# A nanobody against a bacterial Aha1-like domain

## The starting design

The starting design is a 121-residue nanobody set against a bacterial protein containing an Activator of Hsp90 ATPase homologue 1/2-like C-terminal domain.

Target: MENSIHINTNIPAEPESVWQAITNPEHLNQIFEELQCHCEWTVGTKIQFTRQQDEHDLVVEKGEVIRVSAQNLLEYTSFPTQMGIEDDLENYIVVCYILLDNYDGTTHLSITQKGYNYVEGGLDRYIAAQKSWKKYLPKLIEHASNLNIKSKA

Starting nanobody: QVQLVESGGGLVQAGGSLRLSCAASGFTDDIPSTYWYRQAPGKEREWVAAIPESSGTPRYADSVKGRFTISRDNAKNTVYLQMNSLKPEDTAVYYCNVLVQIGPTMYVGYWGQGTQVTVSA

Structure prediction before any mutation:
Amino acid sequence: MENSIHINTNIPAEPESVWQAITNPEHLNQIFEELQCHCEWTVGTKIQFTRQQDEHDLVVEKGEVIRVSAQNLLEYTSFPTQMGIEDDLENYIVVCYILLDNYDGTTHLSITQKGYNYVEGGLDRYIAAQKSWKKYLPKLIEHASNLNIKSKA
Amino acid sequence: QVQLVESGGGLVQAGGSLRLSCAASGFTDDIPSTYWYRQAPGKEREWVAAIPESSGTPRYADSVKGRFTISRDNAKNTVYLQMNSLKPEDTAVYYCNVLVQIGPTMYVGYWGQGTQVTVSA
């Protein structure tokens, strides 16, 4: 039995607005509350997510971009730097976002997170991810919808 | 602001017992998943025990299983490490670590300053 995140949802926003919500550092900061994203979103480049703590930027996640197709596909490896586990490739999971235009002003968003059965602390990371998406998926949807309204002005 | 204060370390003879405390402040809910680590001189920090935020089962490193017990008191926002049958090899600075989840793949770690445990032969 494989522990993996599979989320499928329709967002009342066009693909460009959804793409901005998952890639643009300003929007990620608002959705995930003080999160800073440092990534060019180019295949093979490193990604870092940081949060300011006590006047220092704390790295809370790092990884590497695997695939990117604007407004369609974003895939990257993910490692929780604060968890006290070894920074070895075997401890990285894979995060993938797929956007499909419904051609009615809405976007189908698929979120997958795979690899939990093969990493240290994987069960705990999987359970935490499920709980976290219950909190943050509604915020992502709402934020993308608000972006869509502003872009149509 | 989150603060973690470890206490309860000291000098003890082999076979003795100590109870470490990790008192947490600055959390609005019960203390999150909490870990004990230790670091002996010249060695890398190693994991000792974990207690999850919720109904999960505490976990222990093989080297301490059966001798150490981790527990929590949510009313006091404190996590304890009861250390029995202590050995000279348990000599280390013990650190409390709390992991706060801030996203689906992201955690913030808080660490205390550590408490020294010295086990004499």

All structures and outcomes here are a model's predictions, unverified by experiment. Numbering runs sequentially along each chain, not by an antibody scheme.

The binder sits mainly on its CDR3. Its P104 rests against target F32, S132 and W133, its M106 against target L35, F49, V60 and E61, and its L99 and Y107 against the loop carrying target M83. Each trial makes swaps in the parent, the best design so far.

## Trial 1: P32L/S54Y/S55T

Binder P32 in CDR1 and S54 and S55 in CDR2 have no steady contacts. With P32L/S54Y/S55T, the binder is expected to bind more tightly.

All three now reach target D124, with hydrogen bonds from T55 and the Y54 backbone. Y54 also covers target I127, A128 and K131, so the gain probably comes from engaging more of this helix. This becomes the parent.

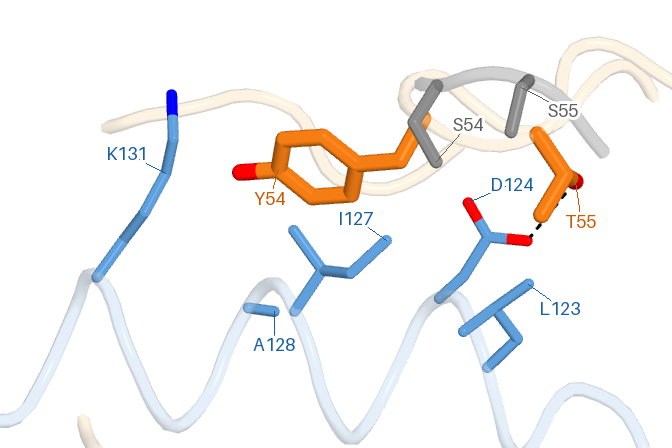
S54Y/S55T by target D124, I127 and K131, with the old binder laid onto the new pose (old side chains gray, new orange, target blue). Dashes in these pictures mark polar contacts in a single prediction; the text counts only contacts that most of the models share.

## Trial 2: Y35L/L99P/I102V

Binder Y35 hydrogen-bonds to the target M83 backbone, L99 touches target Q82 and M83, and I102 lies against target R51 and V60. If we introduce Y35L/L99P/I102V, the prediction is looser binding.

The hydrogen bond disappears, P99 loses Q82, and V102 falls short of V60. The smaller side chains seem to give up contact without replacing it.

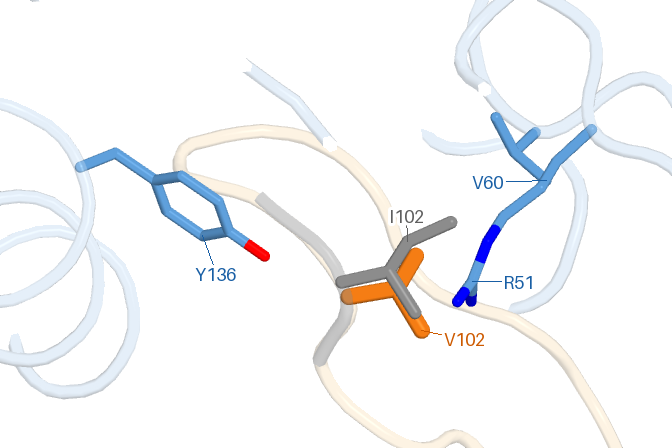
I102V beside target R51, V60 and Y136.

## Trial 3: P104Y/T105S/M106I

Binder P104 and M106 share target F32, while T105 hydrogen-bonds to target E61. Honestly, the modelled P104Y/T105S/M106I mutant looks like a large step backward.

Y104 reaches target Y76, V95 and Q113, and S105 switches to target S78, but neither Y104 nor I106 touches F32. The new contacts apparently cannot replace the original fit.

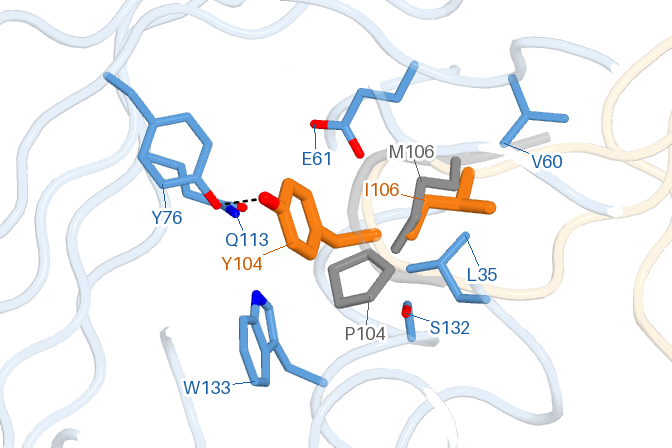
P104Y/M106I among target L35, V60, Y76 and W133.

## Trial 4: L32Y/G103T/M106W

Binder L32 touches target D124, G103 makes a backbone hydrogen bond to target S132, and M106 sits by target F32 and L35. L32Y/G103T/M106W is likely, relative to the parent, very detrimental to binding.

Y32 gains contacts, T103 trades its bond for target F32, and W106 leaves F32 for target R51. Binder Y54 also loses D124, suggesting that the added bulk shifts the pose.

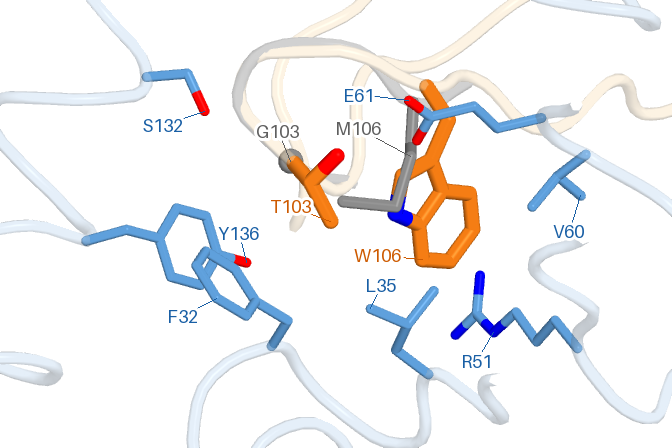
G103T/M106W near target F32, R51 and S132.

## Trial 5: P52L/T55L

Binder P52 and T55 both touch target D124, T55 through side-chain and backbone hydrogen bonds. The binder bearing P52L/T55L is predicted to underperform the parent.

Both leucines touch D124, but its hydrogen bonds with binder positions 54 and 55 vanish. Hydrocarbon is probably a poor substitute for a hydroxyl beside this carboxylate.

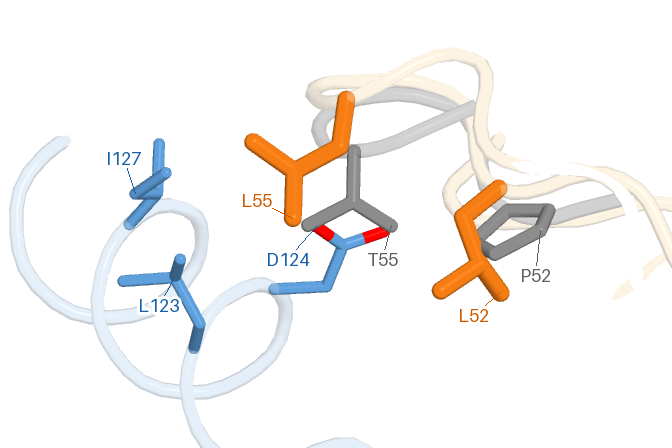
P52L/T55L beside target L123, D124 and I127.

## Trial 6: P52F/L99E/V108Y

Binder P52 touches target D124, L99 meets target Q82 and M83, and V108 grazes target R51, Q53 and L58. The computed verdict on P52F/L99E/V108Y is reduced binding.

F52 adds target M83 and G121, and Y108 settles against the residues valine grazed. E99 loses Q82, and its charge beside nonpolar M83 may outweigh those gains.

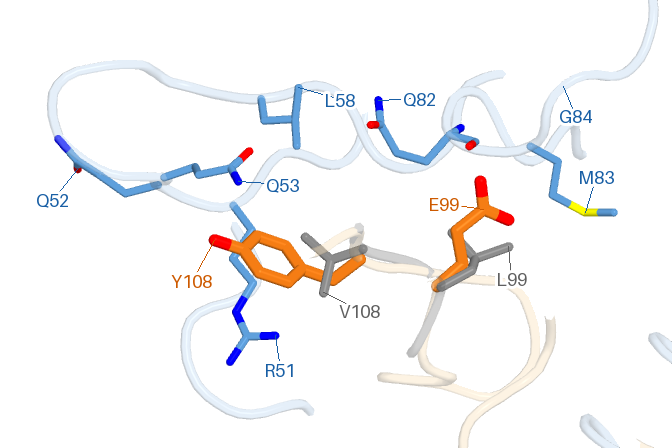
L99E/V108Y near target R51, Q53, L58 and M83.

## Trial 7: L32I/Y54L/T55R/M106L

Binder L32, Y54 and T55 hold the target helix around D124, while M106 touches target F32, L35, V60 and E61. With L32I/Y54L/T55R/M106L, the binder is expected to bind far less tightly.

I32 moves to target A128, and L54 and R55 only brush target I127. L106 gains target F49 but loses F32 and V60. Releasing D124 is a plausible main cost.

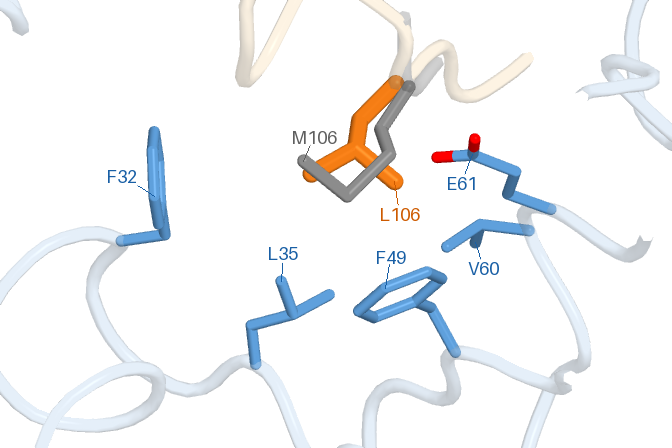
M106L among target F32, L35, F49 and V60.

## Trial 8: T55R/Q101G/P104L

Binder T55 hydrogen-bonds to target D124, Q101 to target A128 and S132, and P104 rests on target F32 and W133. If we introduce T55R/Q101G/P104L, we can expect much looser binding.

The model finds no reliable pose, so contacts cannot explain the result. Replacing proline and adding glycine might leave CDR3 too flexible.

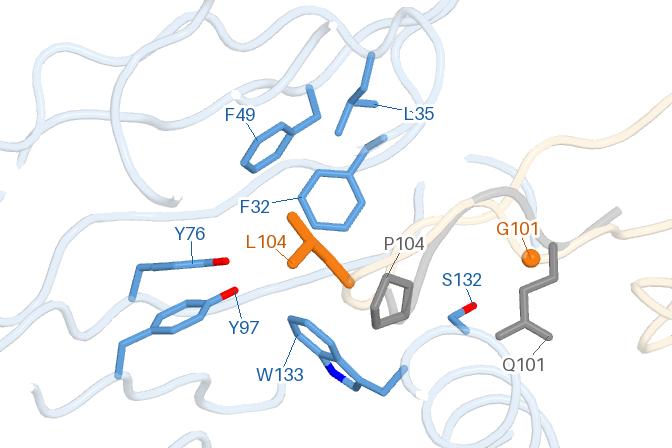
Q101G/P104L with target F32, S132 and W133.

## Trial 9: P52Y/V108L

Binder P52 touches only target D124, and V108 skims target R51, Q53 and L58. The P52Y/V108L mutant looks like an improvement in predicted binding.

L108 packs against Q53. Y52 reaches target M83 and G121, as phenylalanine did, and also hydrogen-bonds to target E120. That hydroxyl may matter, though no trial isolates it. Both swaps carry forward.

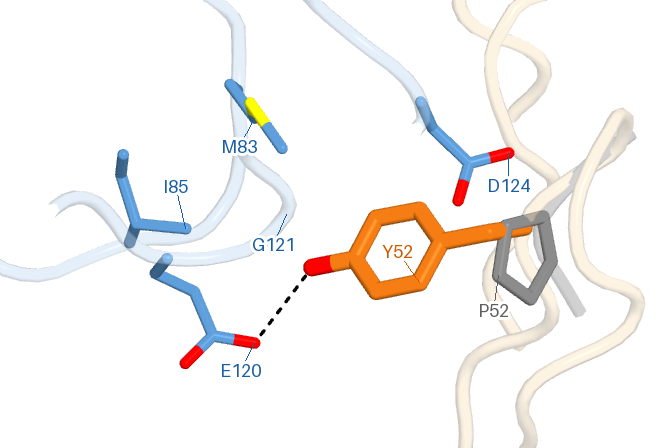
P52Y beside target M83, E120, G121 and D124.

## Trial 10: L32F/Y52K/Y54F/L108V

Binder L32, Y52 and Y54 surround target D124, with Y52 bonded to target E120 and L108 against target Q53. L32F/Y52K/Y54F/L108V is likely detrimental to binding, relative to the parent.

F32 of the binder adds target A128, but K52 retains only D124, F54 loses it, and V108 loosens. Binder R59 also loses its salt bridge to E120, so a weaker hold on both acids may be responsible.

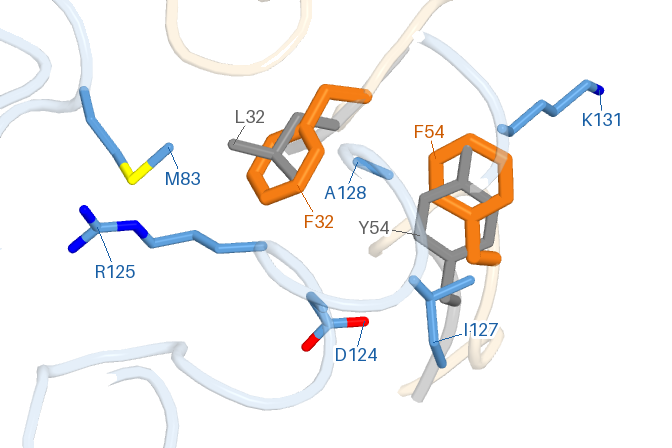
L32F/Y54F along target D124, R125, A128 and K131.

## Trial 11: Y52M/Y54L/P104F

Binder Y52 and Y54 span the target from E120 to K131, and P104 sits against target F32 and W133. The binder bearing Y52M/Y54L/P104F is predicted to fall far short of the parent.

F104 keeps both aromatic neighbours, but M52 loses E120 and L54 loses target A128 and K131. Flexible aliphatic chains probably cover this surface less well than rings.

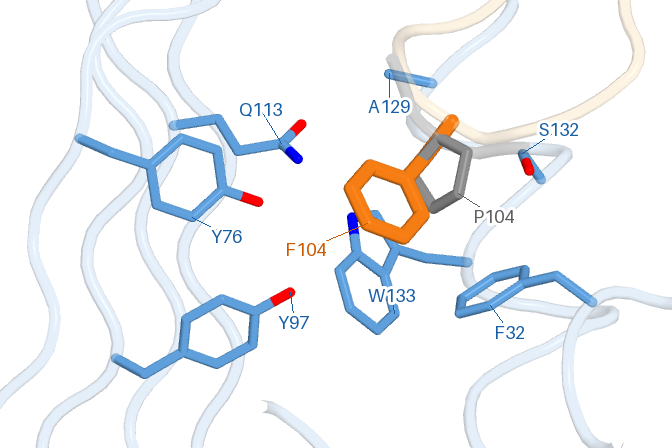
P104F among target F32, Y76, S132 and W133.

## Trial 12: Y54D/T55D/G103N

Binder Y54 and T55 hydrogen-bond to target D124, and the G103 backbone to target S132. The computed verdict on Y54D/T55D/G103N is sharply reduced binding.

No dependable pose emerges. Repulsion between the new aspartates and D124 is a reasonable guess.

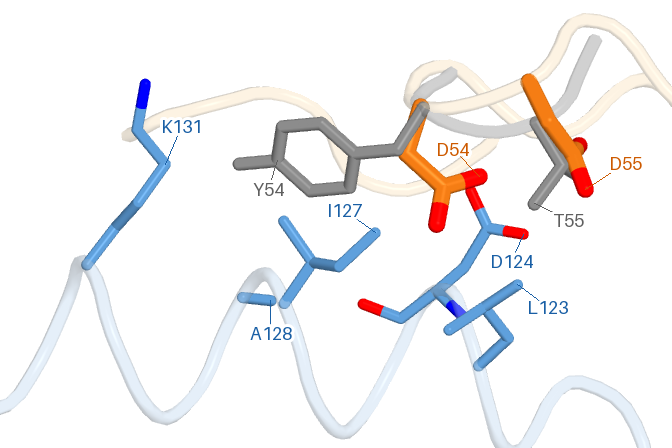
Y54D/T55D near target D124, I127 and K131, with the variant laid onto the parent's pose.

## Trial 13: D30E/L99V/Q101N/G103A

Binder D30 forms a salt bridge with target K131, L99 touches target Q82 and M83, Q101 touches target A128 and S132, and G103 bonds to S132. With D30E/L99V/Q101N/G103A, the binder is expected to bind more tightly.

E30 keeps the bridge, V99 keeps M83 and N101 keeps A128, while A103 loses the hydrogen bond. Binder Y35 now packs against target M83 and G84 and bonds to the G84 backbone. With contacts both lost and gained, the cause is unclear. This becomes the parent.

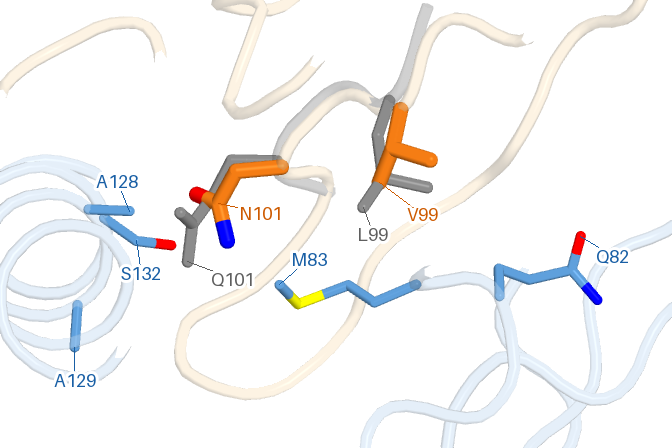
L99V/Q101N near target Q82, M83, A128 and S132.

## Trial 14: T55N/P104A/Y110L

Binder T55 holds target L123 and D124, P104 meets target F32 and W133, and Y110 lies on target Q53. If we introduce T55N/P104A/Y110L, the model foresees much looser binding.

N55 keeps only the backbone bond to D124, A104 loses F32, and L110 hardly reaches Q53. Thinner packing at all three sites probably adds up.

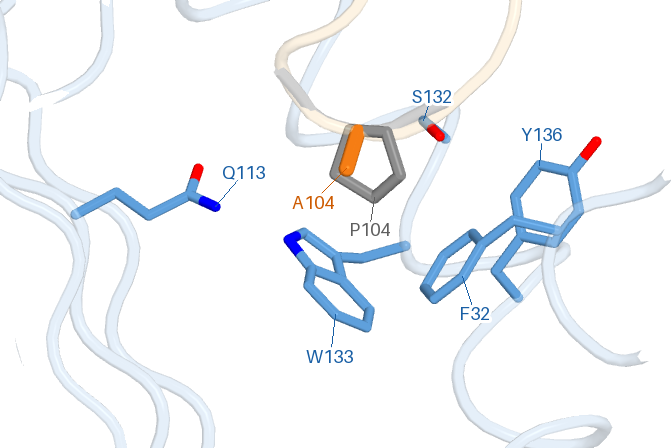
P104A beside target F32, S132 and W133.

## Trial 15: Y52P/Y54S/V99L/A103G

These swaps restore starting residues. Binder Y52 and Y54 cover the target from E120 to K131, V99 touches target M83, and A103 skims target S132. Honestly, the modelled Y52P/Y54S/V99L/A103G mutant looks like a major setback.

L99 regains target Q82 and G103 its bond to S132, but P52 loses E120, and S54 loses target A128 and K131. The missing tyrosines are the likeliest cause.

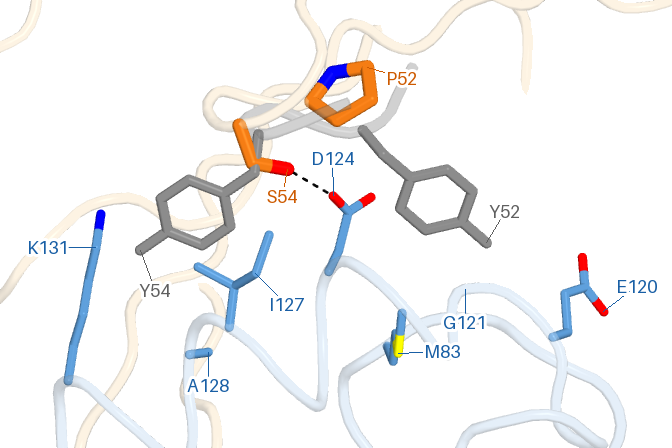
Y52P/Y54S along target E120, D124, I127 and K131.

## Trial 16: E30D/N101V/G109S

Binder E30 pairs with target K131, N101 touches target A128, and the G109 backbone bonds to target Q53 and Q82. E30D/N101V/G109S is likely about neutral for binding, relative to the parent.

D30 keeps the salt bridge, V101 keeps A128, and S109 bonds to Q82 alone. These positions seem tolerant, and the parent stays.

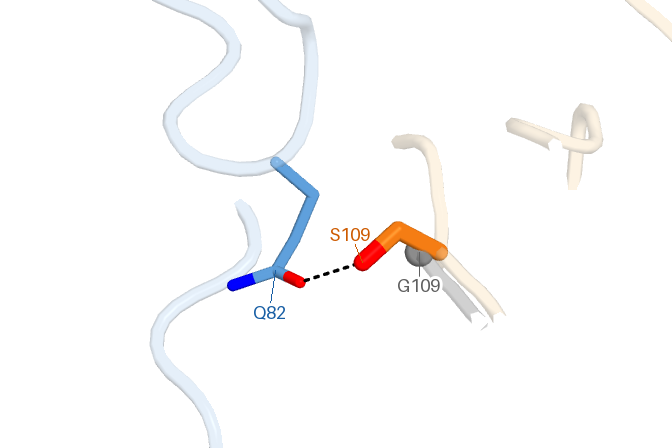
G109S beside target Q82.

## The final design

The best design comes from trial 13 and carries D30E/P32L/P52Y/S54Y/S55T/L99V/Q101N/G103A/V108L. It is predicted to bind far better than the start, with a confidently modelled interface.

Final nanobody: QVQLVESGGGLVQAGGSLRLSCAASGFTDEILSTYWYRQAPGKEREWVAAIYEYTGTPRYADSVKGRFTISRDNAKNTVYLQMNSLKPEDTAVYYCNVVVNIAPTMYLGYWGQGTQVTVSA

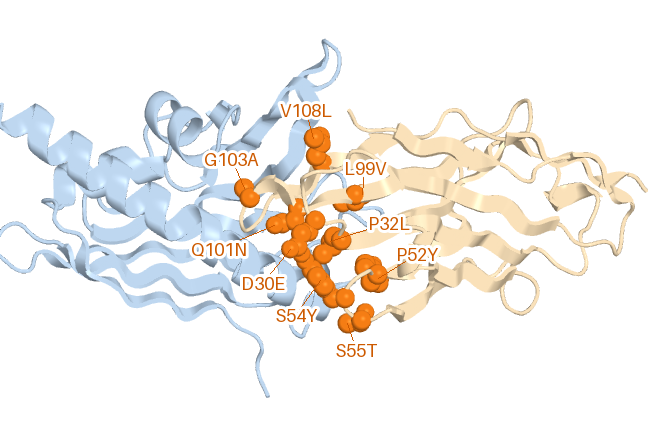
The final complex, target pale blue and binder pale orange, with side chains changed from the start as orange spheres.

## What this target wants

The predictions favor a binder that holds two regions, though swaps always came in groups and individual credit is inferred.

Along the target stretch from E120 to K131, they favor tyrosine at binder 52 to bond with E120, tyrosine at 54 to cover I127 and A128, and threonine at 55 to bond with D124. Leucine at binder 32 adds packing, and either acid at 30 can pair with target K131.

Around target F32, L35, V60 and W133, they favor the binder's original I102, P104, T105 and M106, as every variant replacing any of these fared worse. Binder Y35 and a nonpolar residue at 99 suit target M83, leucine fits at 108, and 101 appears to accept several side chains.

The predictions argue against acids facing target D124 or M83, against removing the CDR2 tyrosines or threonine, and against residues larger than alanine at binder 103. Extra contacts alone do not guarantee tighter predicted binding.